Swapping side chains on a nanobody against a ketosteroid isomerase-related protein

The target is a ketosteroid isomerase-related protein from Betaproteobacteria: MSLHADQSTDVITRFNLAFQQYTPDALPALLAEHCVLENTSAGPNGLRHVGRAACLAVWQAIAADRGGRFELEEVIALGDTTLIYWCYHRISPASSTRGVNIMRVQDGLIVDARGYVKAG

The starting nanobody, numbered sequentially along its chain, is: EVQLVESGGGLVQPGGSLRLSCAASGRTSSILLMAWFRQAPGQEREFVAGILWSDGEKLYADSVRGRFTNSRDNSKNTLYLQMNSLRAEDTAVYYCAALVLRRPSDSDALVARYYWGQGTLVTVSS

A model of the two together, with the target as the first chain:
């Protein structure tokens, strides 16, 4: 029995690669205009970023940051929802953070993302 | 369920060339991506080059762009890395990786994860 990448799996694979190879310019084509991100970081108005530009500001900064290294652990896909299990390693001081992003893809574009990290 | 076998590593002088191969076997019909990573002594494993299996798009780390060329043979599920203009900083163990999509035990969910080869050593030295 063969499995084939669908549109959602392809988008998420490309999304993860932008962080693995430090190519922030690959991200804009993957996001819907009204994308919403609830990131793992605290902020003055909560952790919610509304709109493609706001989401890109967060994600492109991470993808460009060679002080960190993104490690993909596992992707779990069910319907239009994809879970990205990851570990993010910082070089100085050395540390690792494990987390999961819950991604929703519609019409080949990321429309929603929520990130969570393991407490530690 | 997926086995990756790398070959082609060795000792080469600066400016020289090597060609790495990686053959994937087992449950290979659902490969999403094959890629090369490398790990130098005392450093973290880093992405080098990859090919998306759906459309053949080629991806390169900035440090190797223009010097390394990856390619694939779909009929054999084989990934190649042609390394030209080699430098001392290219010295590393090179790992082949495949991102493979699976359906565990009749689950409604699909799972993708990397499978890794054992690595092949590339040494660039005078």

Nothing here is measured; every structure and every effect on binding is a prediction.

Does Leu110Arg + Ala112Met, both in CDR3, make this nanobody a better binder? Yes, the prediction says it does. Arg110 trades leucine's contact with the target's Leu3 for a salt bridge to Asp6, while Met112 reaches the target's Thr9 and Val75, filling space that alanine cannot. Both positions keep their backbone hydrogen bonds to the target strand, at Ala77 and Val75 respectively. Either swap may be responsible, and this design becomes the parent sequence for the next step.

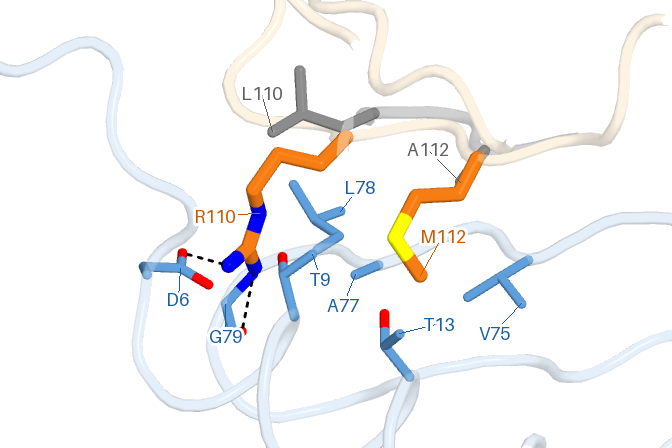
Leu110Arg + Ala112Met near the target's Asp6, Thr9, Val75 and Ala77, with old side chains gray, new ones orange and target residues blue. In every panel, a dashed line is a polar contact in that particular model; a bond that most other predictions lack is treated as absent in the text.

If Arg110His + Tyr114Phe were made in CDR3, would you call the result stronger or weaker? Much weaker, by prediction, with no reliable docking. Histidine is shorter than arginine and mostly neutral, a poor partner for the target's Asp6. Phenylalanine could still lean on the target's Leu72, but lacks the hydroxyl that Tyr114 offers to Gln20. The parent sequence stays.

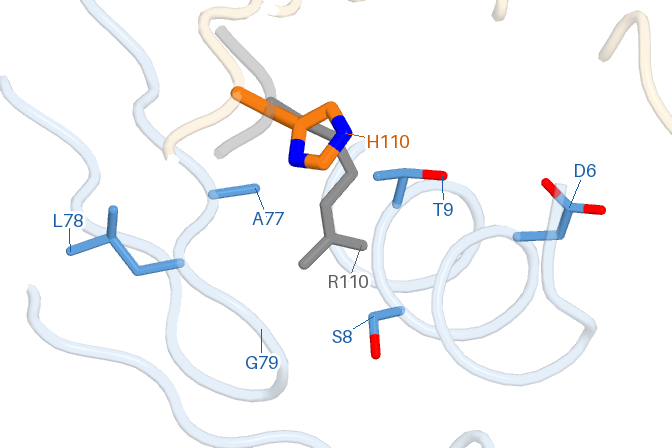
Arg110His beside the target's Asp6, Thr9 and Ala77.

What's the verdict on Asp55Tyr + Arg110Tyr + Val111Met + Tyr114Asn? Very unfavourable: predicted binding drops sharply and the placement becomes uncertain. The swaps remove salt bridges from CDR2 to the target's Arg14 and from CDR3 to its Asp6. They also alter the side chains resting on the target's Glu74 and Leu72, so no single culprit can be named.

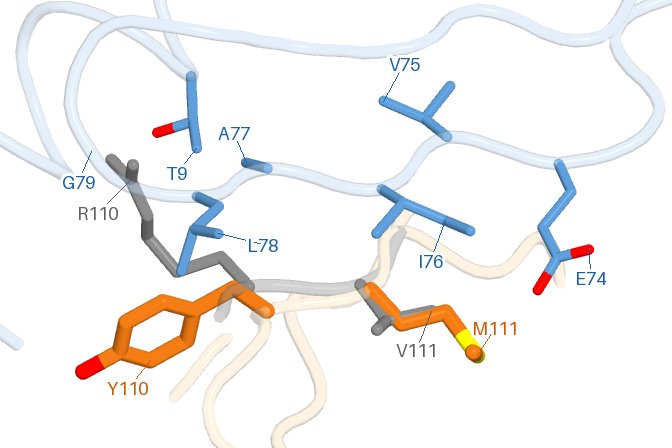
Arg110Tyr + Val111Met along the target's Glu74, Val75 and Ala77.

Were the binder to carry Arg103His + Arg110Tyr in CDR3, how would it fare against the parent sequence? Likely worse. His103 loses arginine's faint contact with the target's Asp6. Tyr110 keeps the backbone bond to the target's Ala77 and lies against Met1 and Ala5, where the binder's Leu101 also meets Met1. This new packing apparently cannot repay the lost charge pairing, and neither swap is kept.

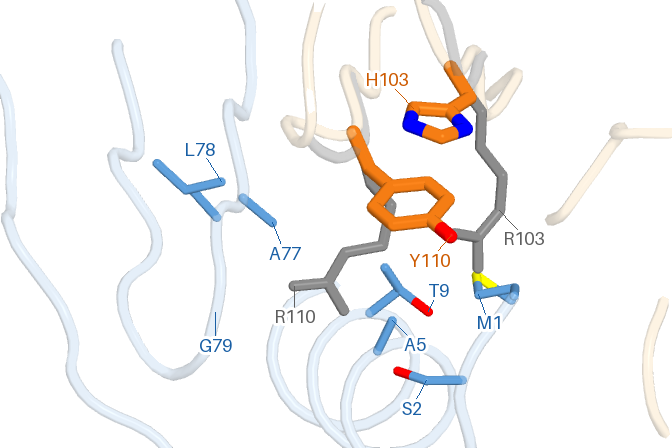
Arg103His + Arg110Tyr near the target's Met1, Ala5 and Ala77.

Does Leu32Met + Asp55Leu + Leu99Gln + Arg110Thr, spanning all three CDRs, make a better binder? No, a far worse one is predicted, without a settled position on the target. The salt bridges to the target's Arg14 and Asp6 both go, and polar glutamine replaces a leucine nestled against its Thr13. Leu32 only grazes the target in the parent sequence, so that swap seems less suspect.

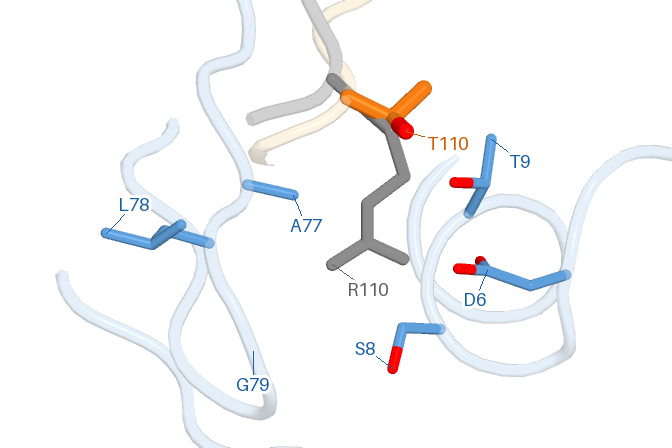
Arg110Thr, laid onto the earlier design's pose, near the target's Asp6, Thr9 and Ala77.

With Asp55Met + Arg113His, is binding stronger or weaker? Far weaker in the prediction. Uncharged Met55 gives up the salt bridge to the target's Arg14 and merely brushes Asp10, while His113 loses a light touch on the target's Glu73 and Glu74. Contacts shift elsewhere: the binder gains some through Ser30, Leu32 and Phe47, but its Leu59 leaves the target's Leu17 and Gln21, and its Arg45 loses a hydrogen bond to Arg69. The missing salt bridge is a plausible cause.

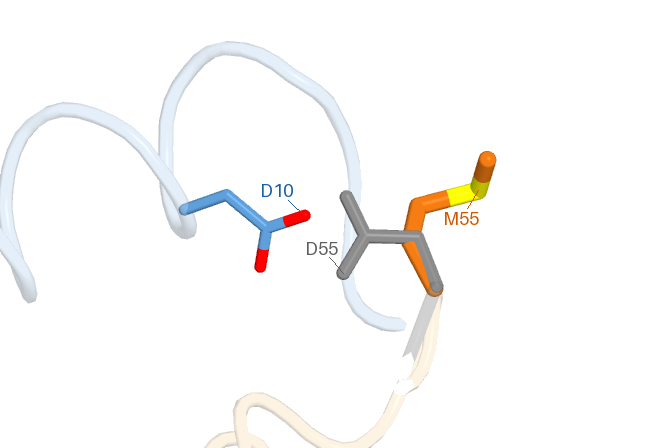
Asp55Met near the target's Asp10, with the old binder laid onto the new pose.

What's the verdict on Glu57Ser + Leu59Arg in CDR2? Neutral, with predicted binding about unchanged. Ser57 cannot form glutamate's salt bridge to the target's Arg14, and Arg59 brings a like charge near that residue, keeping contact with Gln21 but not Leu17. New contacts from the binder's Arg113 to Glu74 and Arg103 to Met1 may compensate. The parent sequence stays.

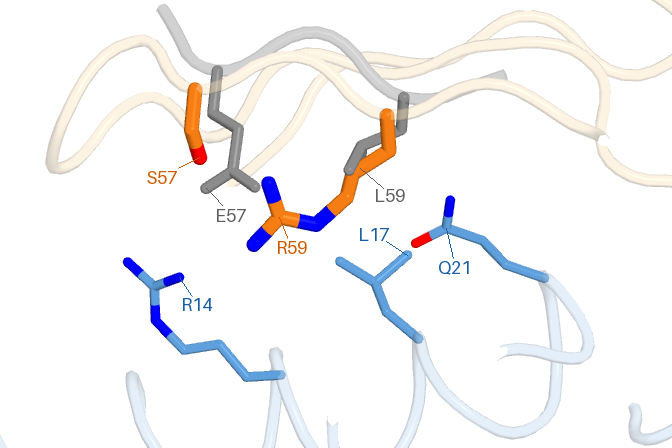
Glu57Ser + Leu59Arg facing the target's Arg14, Leu17 and Gln21.

How would a binder carrying Leu33Val + Ala109Leu fare? Likely better than the parent sequence. In CDR3, Ala109 hardly reaches the target, whereas leucine settles against its Ile76, a natural hydrophobic match. Val33, in CDR1, remains a marginal contact. The binder's Leu32 also meets the target's Thr9, and its Arg113 forms a salt bridge with Glu74, so the gain may be shared. Both swaps carry forward.

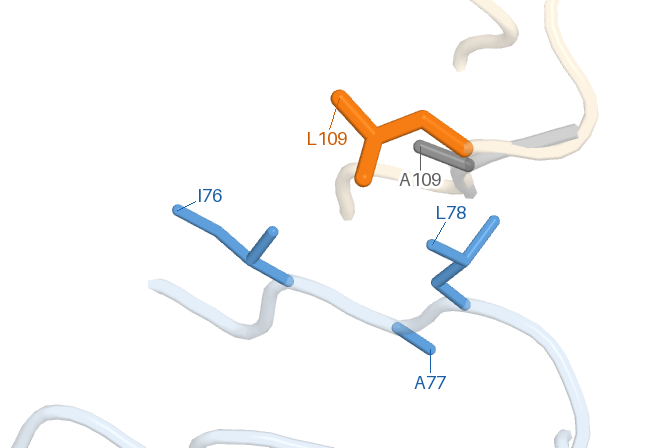
Ala109Leu beside the target's Ile76, Ala77 and Leu78.

Does Arg103Leu + Tyr114Val improve the binder? No, it is predicted to be much worse, and no dependable complex emerges. Arg103 rests against the target's Met1 in the parent sequence, but position 114 looks the likelier problem. Valine has neither the hydroxyl to bond with the target's Gln20 nor a broad ring to cover Leu72.

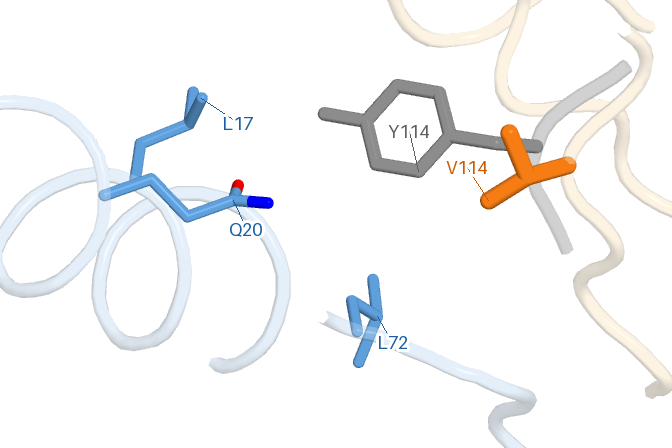
Tyr114Val near the target's Leu17, Gln20 and Leu72.

Would Leu52Ile + Asp108Gly give a stronger or weaker binder? Stronger, as modelled. In CDR2, Ile52 keeps leucine's contact with the target's Leu17 and adds one with Arg14, so its earlier branch point may suit this helix face. Position 108 only skims the target's Ala77 and Leu78 before and after, though glycine could ease the CDR3 turn. Both swaps join the parent sequence.

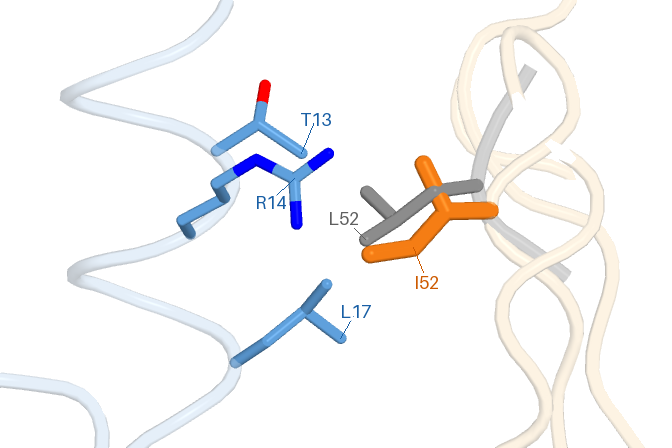
Leu52Ile against the target's Thr13, Arg14 and Leu17.

What's the verdict on Arg110Val + Arg113Val? Strongly unfavourable in the prediction, with the docking left in doubt. In the current parent sequence, Arg110 hydrogen-bonds to the target's Thr9 and the backbone of Ala5 and Gly79, while Arg113 pairs with Glu74. Valine's short, nonpolar side chain can do neither job.

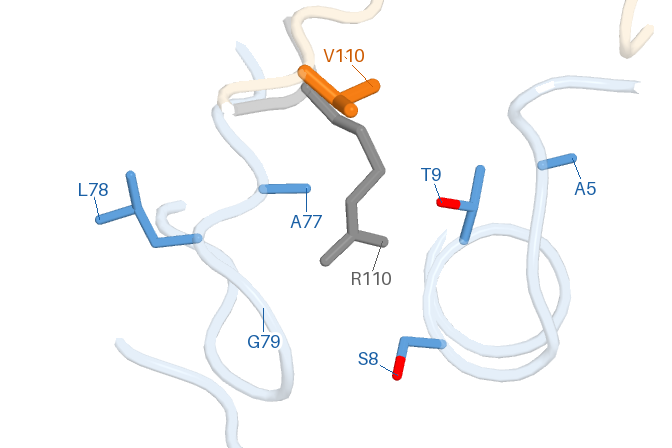
Arg110Val among the target's Ala5, Thr9, Ala77 and Gly79.

Were the binder to carry Leu109Phe + Tyr114Leu, how would it compare? Likely far worse, and its placement is unresolved. Leu109 now sits only loosely by the target's Ile76 and Leu78, and a rigid ring might fit awkwardly there. Leucine at 114 stays hydrophobic but, like the earlier replacements, cannot reproduce tyrosine's hydrogen bond to the target's Gln20.

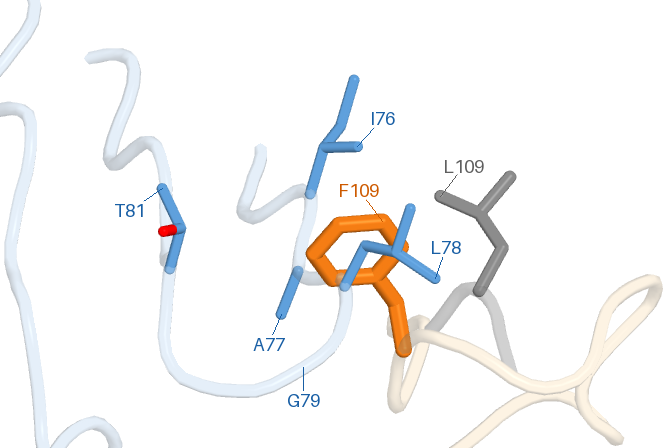
Leu109Phe, laid onto the earlier design's pose, near the target's Ile76, Ala77 and Leu78.

Does Met34Trp + Trp53Met + Arg102Lys + Ser105Pro make a better binder? Yes, a better one is predicted. None of these CDR positions touches the target steadily, before or after, so their contacts do not explain it. They may reshape the loops, since the binder's Ser54 gains a hydrogen bond to the target's Asp10 and its Leu109 settles onto Leu78. All four swaps carry forward.

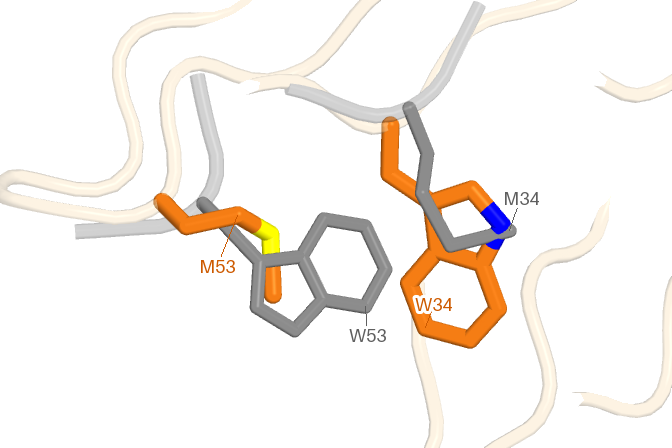
Met34Trp + Trp53Met, with no target residue close enough to be drawn.

If Ile52Leu + Leu101Thr + Asp106Glu + Leu109Ile were made, would binding be stronger or weaker? Weaker, the prediction says. Leu52 holds the target's Arg14 but loses Leu17, Ile109 loosens from Leu78, and the binder's Arg110 loses its bond to the target's Gly79. Positions 101 and 106 make no lasting contact either way. Shape seems to matter even between isomers, and the parent sequence stays.

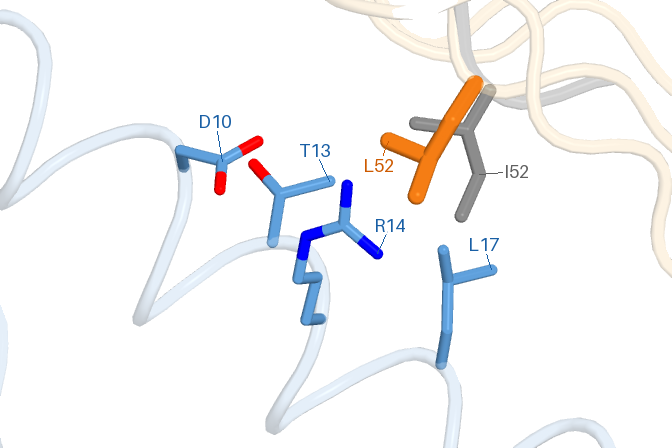
Ile52Leu beside the target's Thr13, Arg14 and Leu17.

What's the verdict on Arg113Asn + Tyr114Arg? Very unfavourable, with much weaker predicted binding and no trustworthy arrangement. Neutral Asn113 cannot keep the salt bridge to the target's Glu74. Arginine at 114 can donate hydrogen bonds, but puts a flexible, charged group where a ring covers the target's Leu72.

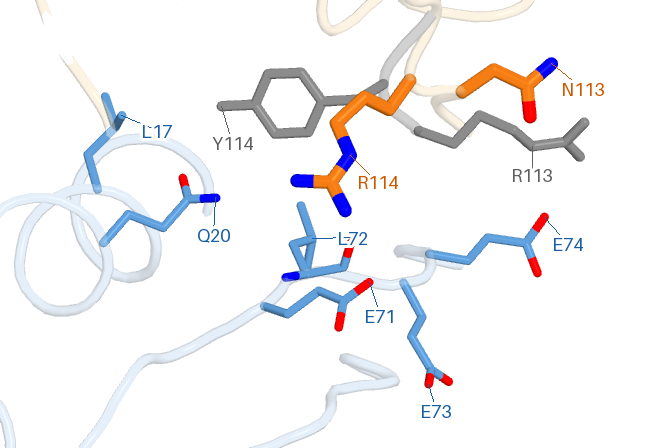
Arg113Asn + Tyr114Arg, laid onto the earlier design's pose, near the target's Gln20, Leu72 and Glu74.

How would the binder fare with Leu32Pro + Ser54Trp + Gly108Ser + Met112Phe? Likely much worse, as it no longer docks convincingly. Proline constrains CDR1 where Leu32 meets the target's Thr9, and tryptophan replaces a small hydrogen-bonding partner of its Asp10. Phenylalanine may crowd the space methionine fills by the target's Thr9 and Val75. Position 108 is peripheral, but the effects cannot be separated.

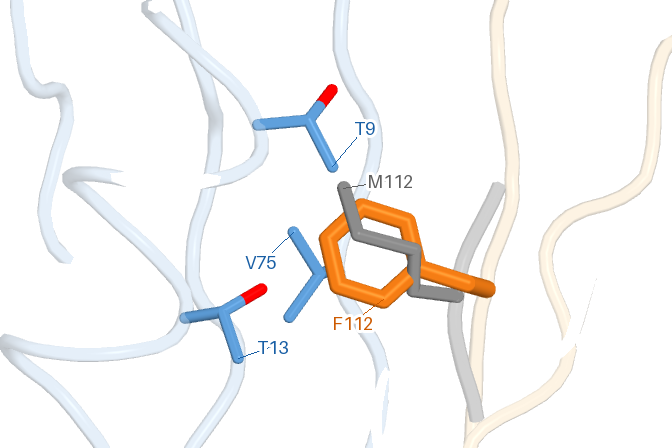
Met112Phe near the target's Thr9, Thr13 and Val75.

Does Ser107Trp + Leu109Lys in CDR3 make a better binder? No, a far worse one by prediction. Trp107, for all its size, only grazes the target's Leu78, as serine does. Lys109 shifts from the target's Leu78 to Ile76, and the binder's Arg45 regains a hydrogen bond to Arg69. A charge on this greasy patch may be costly, though the contacts hardly explain so large a drop.

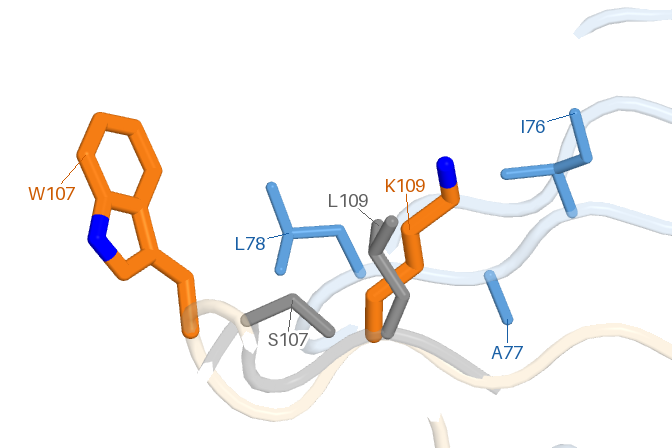
Ser107Trp + Leu109Lys along the target's Ile76, Ala77 and Leu78.

Would Ser54Val + Asp55Leu in CDR2 leave the binder stronger or weaker? Much weaker, as computed, with no clear binding position. The swaps remove a hydrogen bond to the target's Asp10 and a salt bridge to its Arg14, presumably leaving those charges facing side chains that cannot satisfy them. Neither is kept.

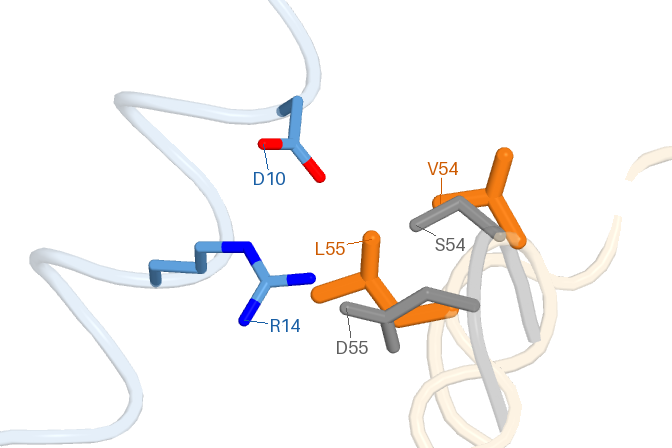
Ser54Val + Asp55Leu, laid onto the earlier design's pose, near the target's Asp10 and Arg14.

The best design carries Leu33Val + Met34Trp + Leu52Ile + Trp53Met + Arg102Lys + Ser105Pro + Asp108Gly + Ala109Leu + Leu110Arg + Ala112Met. It is predicted to bind far better than the start, with a confidently modelled interface.

Its sequence is: EVQLVESGGGLVQPGGSLRLSCAASGRTSSILVWAWFRQAPGQEREFVAGIIMSDGEKLYADSVRGRFTNSRDNSKNTLYLQMNSLRAEDTAVYYCAALVLKRPPDSGLRVMRYYWGQGTLVTVSS

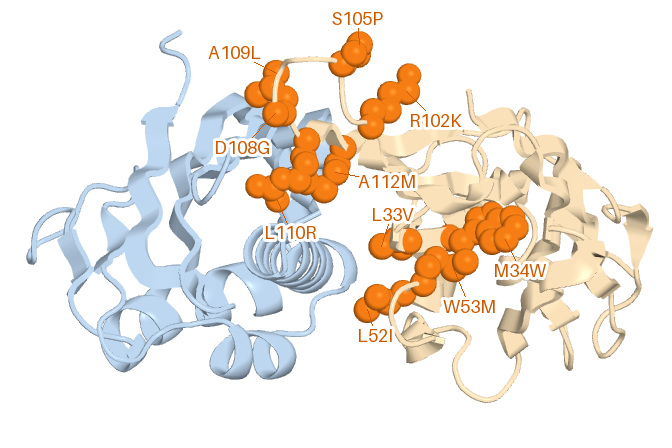
The whole final complex, with the target pale blue, the binder pale orange and side chains that differ from the start as orange spheres.

So what does this target want? The predictions favor a CDR3 that runs along the target's strand, with backbone bonds from binder positions 110 and 112 to Ala77 and Val75. They favor the binder's Leu109 on the target's Leu78, a long, hydrogen-bonding Arg110 by Ala5, Thr9 and Gly79, a flexible Met112 by Thr9 and Val75, Arg113 opposite Glu74, and Tyr114 spanning Gln20 and Leu72.

On the target's helix, they favor a small, polar binder Ser54 for Asp10, an acidic Asp55 for Arg14, and a hydrophobic Ile52 over Arg14 and Leu17. The binder's Glu57 and Leu59 seem more negotiable. Its framework Glu44 and Asp62 pair with the target's Arg69 and Arg66, but are never varied.

The predictions argue against replacing the binder's Asp55, Arg110, Arg113 or Tyr114, putting a charge at 109, or adding bulk at 54 or 112. Every step combines swaps, so these preferences are inferred from patterns rather than isolated one at a time.